# Substitutions in an antibody Fv against an OsmC family peroxiredoxin

The target, an OsmC family peroxiredoxin from Demequina: MITSKATTRWQGGLSDGKGLTSLGSGTAEVPVDWRQRSTGEGTSSTPEELLAAAHSACFAMALSNALEQNGTPPLEMRTDARVQFVPGEGITWSMLTVHAHVPGLDPIEFGRIAEDAKDNCPMSKALGAIDVSLESATLQQ

The starting Fv: VH: QVQLVQSGAEVKKPGASVKVSCKAFGYTSTDDLVHWVRQAPGQGLEWVGWIDMNSGQTNYAQKFQGRVTMTRDTSISTAYMELSRLRSDDTAVYYCARGHVVNLEREIWGQGTMVTVSS VL: DIQMTQSPSSVSASVGDRVTIACRASESISKYLNWYQQRPGKAPQLLIYAASKLRSGVPSRFSGSGSGTDFTLTINSLQPEDFATYYCQQDYTGPLTFGGGTKLEIK

A model of the two together, with the target as the first chain:
């Protein structure tokens, strides 16, 4: 059983305040604020960007394992996640993509394995209340 | 609006070859697969093969292996299917369909190309 | 190769009826089953993918279900524009294969 921790220090009200989110490992600290979250303007991060980071990392691990179990381990992979926030509605979807170098695998086979990995990824299961999709799965030549 | 436009109808004699083109207009991705599917008059759909627009990799149904060649030109967003040593039972409408392996929301089909093989 | 068997081969129904079309795969294809509609003289069009995911713009009266080997397409409250031939198709493994089709005729 493994527990991971993060802490956010926040000053001020929502619209004019700011926060700093620290990972318990000490590997990152990221500023957050409402202006970035609600408008996309600025240089700070958002809860949705942190969720996208978690989802892309989880997906990469799940897919790497699925490819290994298929007998076709990846040489390299890059995953992306895009998470939508609509003020007043919440987080509405997370959209994954992947590009990987996997010798011996054709694009249809890769797509099937990637789709199954998206469904089986623990982060995807945790996000059961929103739409989770895989928009692109491509192989490097 | 993404649209696939196929080349015009062909009439061929047995033993000849035919090359059908499938050009995409609008926004497209080189990450797409293009499938070729044929339909003989009054018959169902039969998959011929696919080509990966990015890599040029192909996969053909066993029935067509050795007689079909699929190619593409990414600079003009066009896929081609060439079928050689034509027989009368190759008479069919040949369709192209383009989309991504996991994102089928934007799969689109060409209008079809009638290929008639008669002596 | 995975054979796809559709039933029935044709069906005649009235506007407002509920129609169910079955598709059986010769071996498990998990959820990797697509449904296509083809109107006379037109190219096929994708309705449903991954057994149950309705493509954007397809009326909600269409639905798909099933996994493994047995799949169904259901049309609730049949409309005149639903007159067409319907094909199932697996994209689980190559070669990709279609069912034989089901012709839906409106009385």
């Amino acid at each position: 059983m493994i527990t991971s921790k993060a802490t956010t220090r926040w000053q001020g009200g929502l619209s004019d305040g700011k926060g700093l989110t620290s990972l318990g490992s000490g590997t990152a600290e990221v500023p957050v604020d409402w202006r970035q979250r609600s408008t996309g303007e600025g240089t700070s991060s958002t809860p949705e960007e942190l969720l996208a980071a978690a989802h892309s990392a989880c997906f990469a691990m799940a897919l790497s394992n699925a490819l290994e179990q298929n007998g076709t381990p990846p040489l390299e992979m890059r995953t992306d996640a895009r998470v939508q926030f609509v003020p007043g509605e919440g987080i509405t979807w997370s959209m994954l993509t992947v590009h990987a170098h996997v010798p011996g695998l054709d694009p249809i086979e890769f797509g099937r394995i990637a789709e199954d990995a998206k469904d089986n990824c623990p982060m995807s299961k945790a996000l059961g209340a929103i739409d989770v999709s895989l928009e692109s799965a491509t192989l490097q030549q | 609006q993404v649209q696939l436009v196929q080349s015009g109808a062909e009439v061929k004699k047995p033993g000849a070859s035919v090359k059908v083109s499938c050009k995409a207009f609008g926004y497209t991705s080189t990450d797409d697969l293009v499938h070729w599917v044929r339909q003989a008059p009054g018959q169902g759909l039969e998959w011929v093969g696919w080509i990966d627009m990015n890599s040029g990799q192909t996969n053909y149904a066993q029935k067509f292996q050795g007689r079909v060649t699929m190619t593409r030109d990414t600079s003009i967003s066009t896929a081609y299917m060439e079928l050689s040593r034509l027989r009368s039972d190759d008479t069919a409408v040949y369709y192209c369909a383009r989309g991504h392996v996991v994102n089928l929301e934007r799969e689109i089909w060409g209008q079809g190309t009638m290929v008639t093989v008669s002596s | 190769d995975i054979q796809m068997t559709q039933s029935p081969s044709s069906v005649s129904a009235s506007v407002g009826d509920r129609v169910t079309i079955a598709c059986r795969a010769s071996e498990s294809i998990s959820k990797y089953l697509n449904w296509y509609q083809q109107r006379p003289g037109k190219a096929p069009q994708l309705l449903i993918y991954a057994a149950s995911k309705l493509r954007s713009g397809v009326p909600s009266r269409f639905s798909g279900s099933g996994s493994g080997t047995d799949f169904t397409l259901t049309i609730n409250s049949l409309q005149p524009e639903d007159f067409a031939t319907y094909y199932c198709q697996q994209d689980y493994t190559g070669p990709l294969t279609f069912g034989g089709g089901t012709k839906l005729e409106i009385k």

The site spans a target helix (P107 to D119), a strand (around L134 to L139) and the adjoining loops. Binder residues are marked VH or VL, and numbering is sequential along each chain. Structures and outcomes alike are computed, with no binding measured.

## 1. VH Q57M

Q: What does VH Q57M do in CDR-H2?

A: It is predicted to improve binding and is kept. Glutamine only grazes target D106 and P107, whereas methionine rests against D106, perhaps because its flexible, nonpolar chain fits this loop more closely.

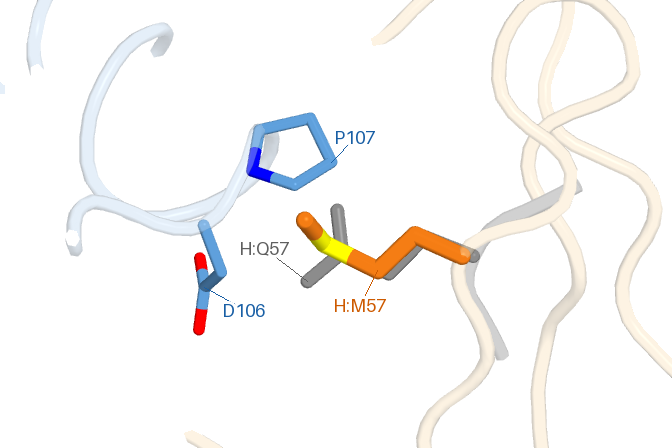
VH Q57M, with the old side chain gray, the new one orange, and target D106 and P107 blue. Here and below, any dashes link polar atoms that lie close in one sampled model; only those that persist from model to model count as bonds in the text.

## 2. VL G94S

Q: How does VL G94S fare in CDR-L3?

A: It ranks better and joins the incumbent. Glycine has no steady target contact, while serine just reaches target D106 and I108. A small hydroxyl plausibly suits the nearby aspartate.

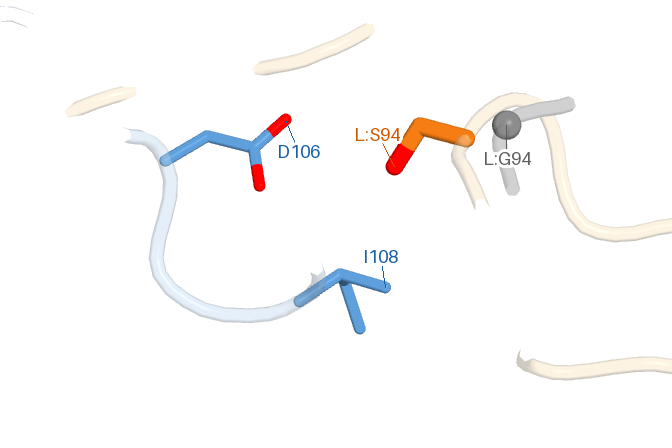
VL G94S with target D106 and I108.

## 3. VH V34A

Q: What follows from VH V34A in CDR-H1?

A: A predicted gain, carried forward. Neither side chain steadily touches the target, so the effect seems indirect. VL S94 gains a hydrogen bond to target D106, but VH M57 loses its packing there, and VH H100 its contacts with target S136 and A137. This trade does not clearly explain the gain.

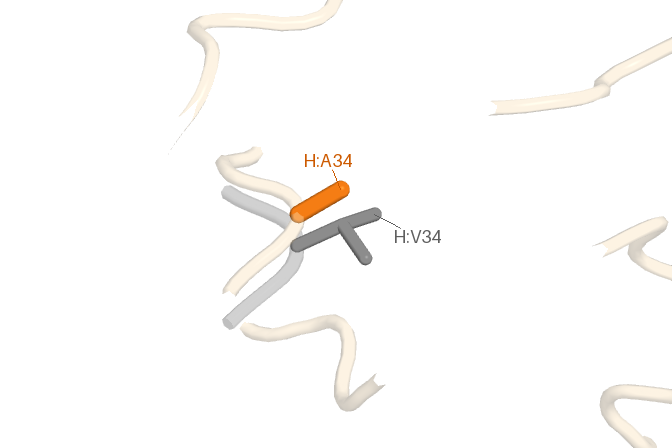
VH V34A, with no target residue near enough to draw.

## 4. VH N103H

Q: How does VH N103H in CDR-H3 compare?

A: It ranks far worse and is dropped. Asparagine packs against target E135 and hydrogen-bonds to it. Histidine keeps the packing but bonds to the backbone of target L134 and E135. VH V101 and V102 lose some packing, and VL K31 loses its salt bridge to target D119, suggesting that the ring shifts the wider interface.

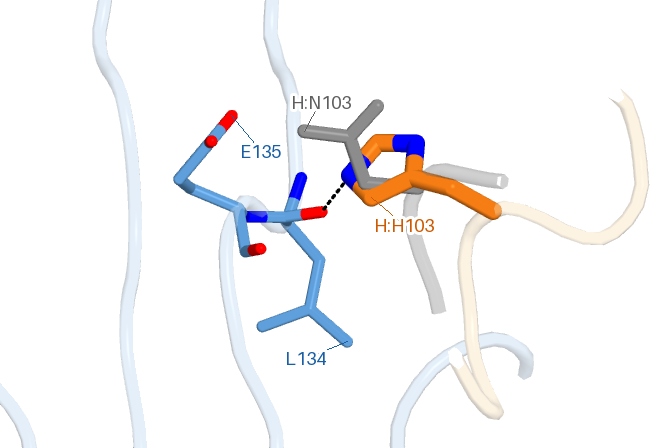
VH N103H with target L134 and E135.

## 5. VL Y92E

Q: What happens with VL Y92E in CDR-L3?

A: It is predicted to impair binding, so the incumbent stays. Tyrosine lies against target R112 and bonds to it through its own backbone. Glutamate only brushes target I108 and R112, and VL Y32 loses its bond to that arginine's backbone. Opposite charge and new contacts elsewhere apparently cannot replace the ring.

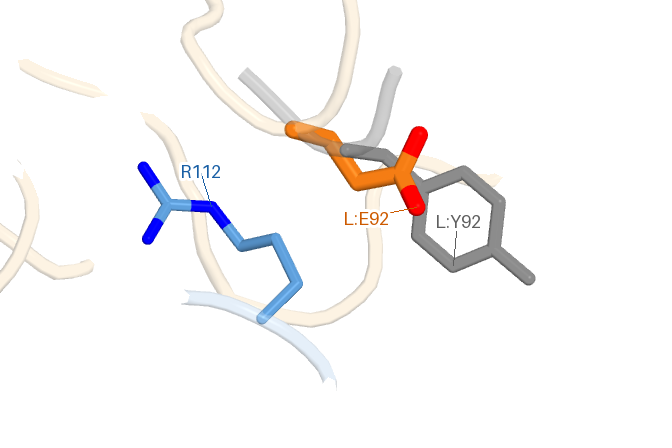
VL Y92E with target R112.

## 6. VH M57E

Q: What is the effect of VH M57E in CDR-H2?

A: A large predicted loss, so methionine stays. It now lightly touches target G104 through P107 and Q141, while glutamate grazes only Q141. Repulsion from target D106 may contribute.

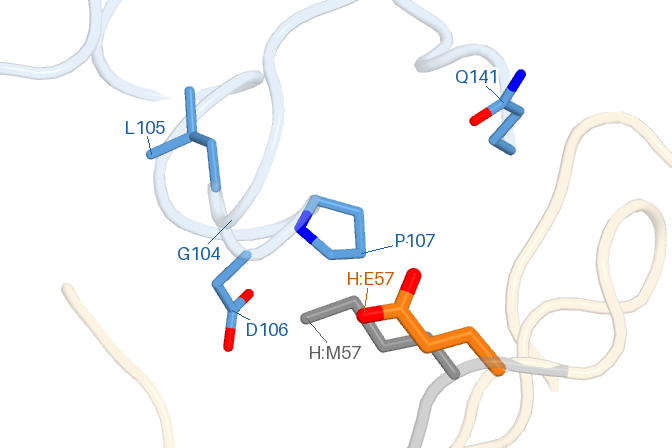
VH M57E with target G104 through P107 and Q141.

## 7. VL Y32N

Q: How does VL Y32N fare in CDR-L1?

A: It ranks worse and is set aside. Tyrosine covers target R112, E115 and D116, hydrogen-bonding to D116 and the R112 backbone. Asparagine retains only the R112 packing, probably being too short to span this helix face.

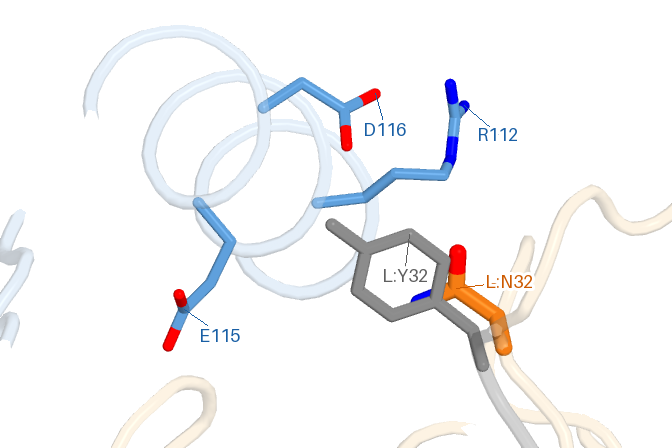
VL Y32N with target R112, E115 and D116.

## 8. VH R106M

Q: What does VH R106M do in CDR-H3?

A: It ranks far worse and is discarded. Arginine has no steady target contact, and the variant cannot be placed reliably on the target, so contacts offer no explanation.

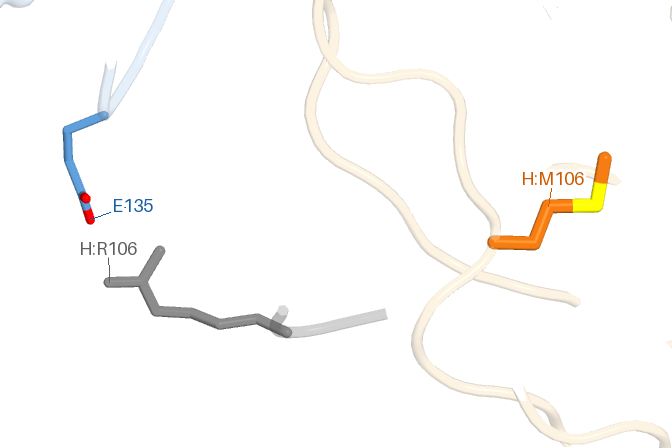
VH R106M laid onto the incumbent's pose, with target E135.

## 9. VL Y92D

Q: What comes of VL Y92D in CDR-L3?

A: The predicted loss is large, and tyrosine remains. Aspartate gives up the packing and backbone bond with target R112, although the VL D91 backbone picks up a bond there. VL Y32 and S94 also lose hydrogen bonds. Together, the two acidic variants suggest that the ring supports neighbouring contacts.

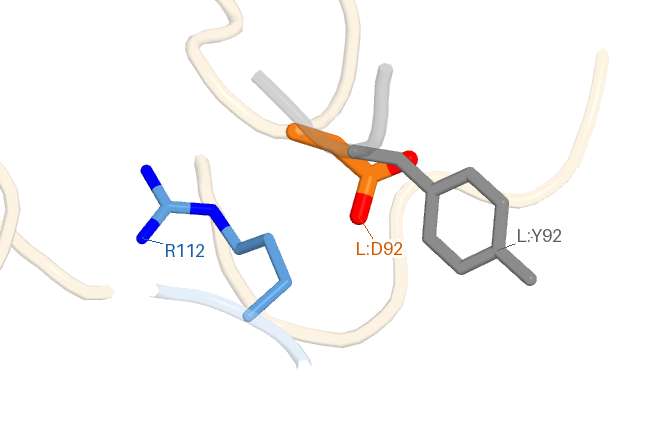
VL Y92D with target R112.

## 10. VL T93Y

Q: How does VL T93Y in CDR-L3 compare?

A: It is predicted to impair binding and is dropped. Threonine hydrogen-bonds to target E109, whereas tyrosine merely skims target I108. The added bulk seems a poor exchange for that bond.

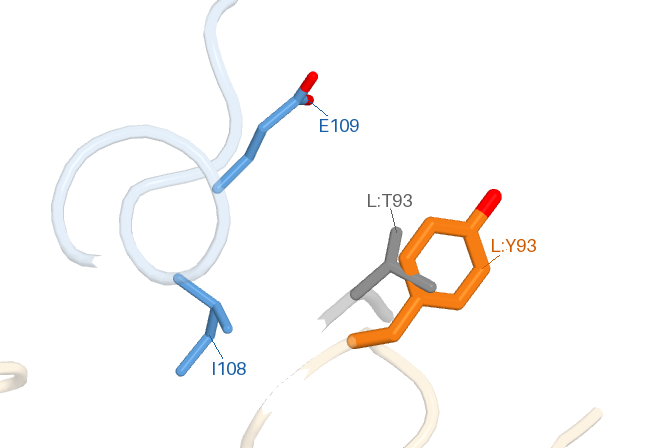
VL T93Y with target I108 and E109.

## 11. VH N103T

Q: What happens with VH N103T in CDR-H3?

A: It ranks far worse, leaving the incumbent in place. Asparagine's hydrogen bond and packing with target E135 dwindle to a faint touch. With histidine also disfavored, the amide's particular reach and shape probably matter more than polarity alone.

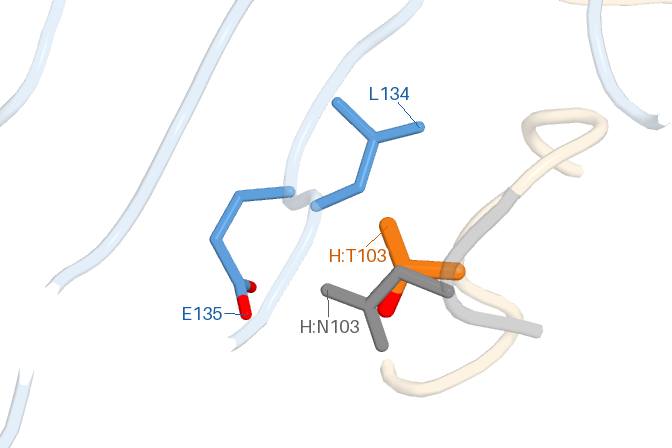
VH N103T with target L134 and E135.

## 12. VH S55F

Q: What is the effect of VH S55F in CDR-H2?

A: A predicted loss, so serine stays. Packing moves from target Q141 to Q140, and VH W50 no longer rests against target D106. The large ring may displace this edge of the interface.

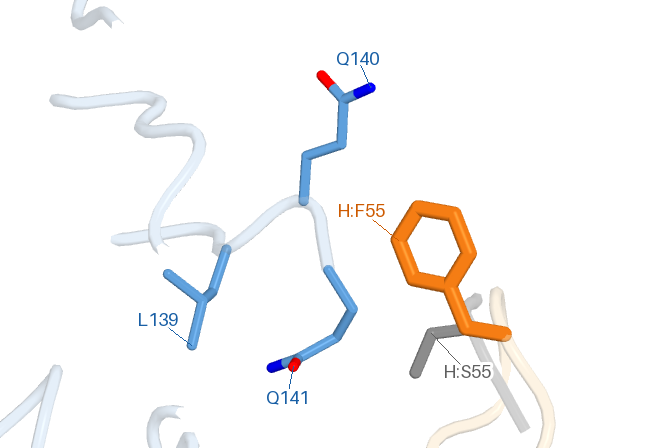
VH S55F with target L139, Q140 and Q141.

## 13. VH R106K

Q: How does VH R106K fare in CDR-H3?

A: It ranks about level and is not adopted. Unlike arginine, lysine forms a salt bridge with target E135, and VH N54 gains a bond to the target L139 backbone, without net predicted benefit. Set beside the methionine result, this suggests that positive charge matters here.

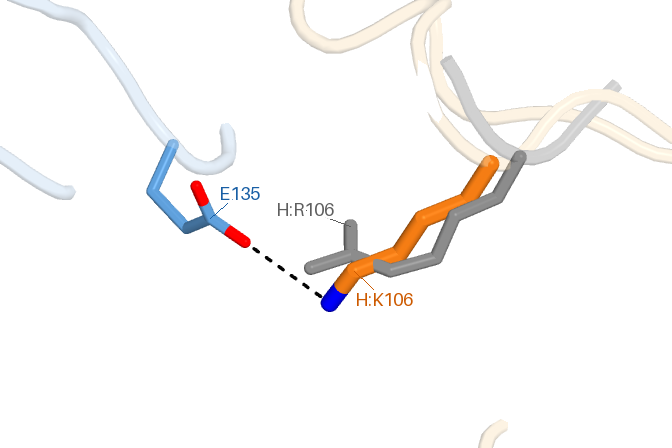
VH R106K with target E135.

## 14. VL L96M

Q: What follows from VL L96M in CDR-L3?

A: It ranks worse, so leucine remains. Both side chains sit against target I108, but other contacts shift: alongside some gains, VL Y32 loses its bond to the target R112 backbone and its packing against target D116. Branched leucine may hold the surroundings in place better.

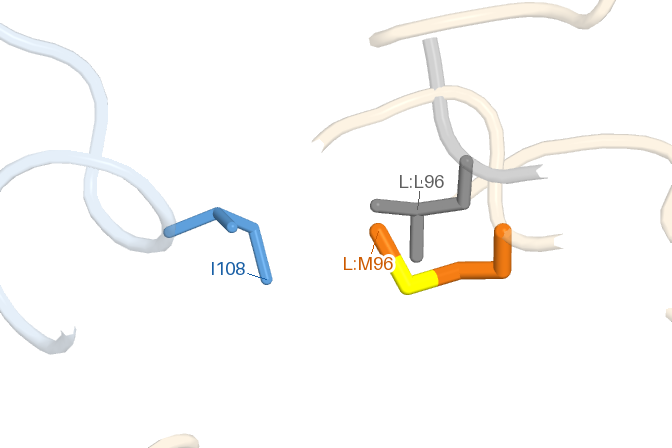
VL L96M with target I108.

## 15. VL D91Y

Q: What does VL D91Y do in CDR-L3?

A: It is predicted to improve binding and is kept. Both residues only graze target I108, so their contacts leave the gain unexplained. Removing a charge beside that hydrophobic residue may help.

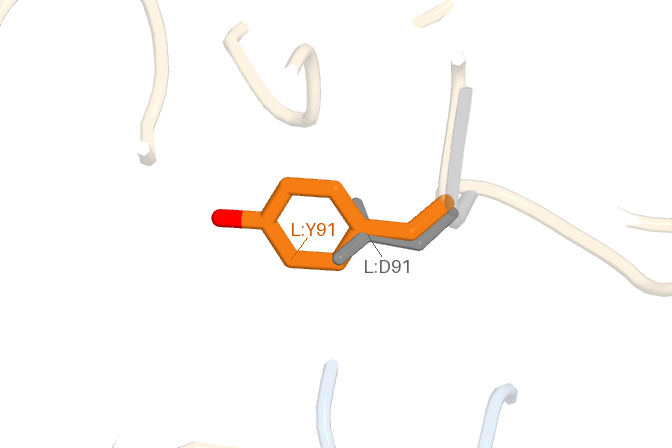
VL D91Y, with no target residue near enough to draw.

## The resulting design

The best design carries VH V34A and Q57M with VL D91Y and G94S. It ranks far better than the start, and its predicted interface is confident.

Its sequence: VH: QVQLVQSGAEVKKPGASVKVSCKAFGYTSTDDLAHWVRQAPGQGLEWVGWIDMNSGMTNYAQKFQGRVTMTRDTSISTAYMELSRLRSDDTAVYYCARGHVVNLEREIWGQGTMVTVSS VL: DIQMTQSPSSVSASVGDRVTIACRASESISKYLNWYQQRPGKAPQLLIYAASKLRSGVPSRFSGSGSGTDFTLTINSLQPEDFATYYCQQYYTSPLTFGGGTKLEIK

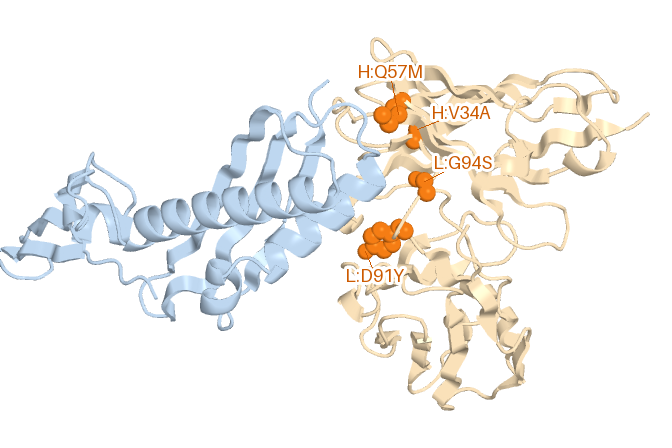
The final complex, with the target pale blue, the binder pale orange and the substituted side chains as orange spheres.

## What this target wants

The predictions favor hydrophobic cover for target P107 and I108, supplied by VH L33, W50 and V101 and VL L96. Further along the helix, they favor tyrosines at VL 32 and 92 around target R112, while VL K31 pairs with target E115 and D119. VH H100 and V102 hold the strand, with asparagine preferred at VH 103 to hydrogen-bond to target E135.

Around this core, they favor methionine at VH 57, alanine at VH 34, a positive charge at VH 106, tyrosine at VL 91, and small hydroxyl side chains at VH 55, VL 93 and VL 94. They argue against acids at VH 57 or VL 92, large rings at VH 55 or VL 93, methionine at VL 96, shortening VL Y32, and replacing VH N103.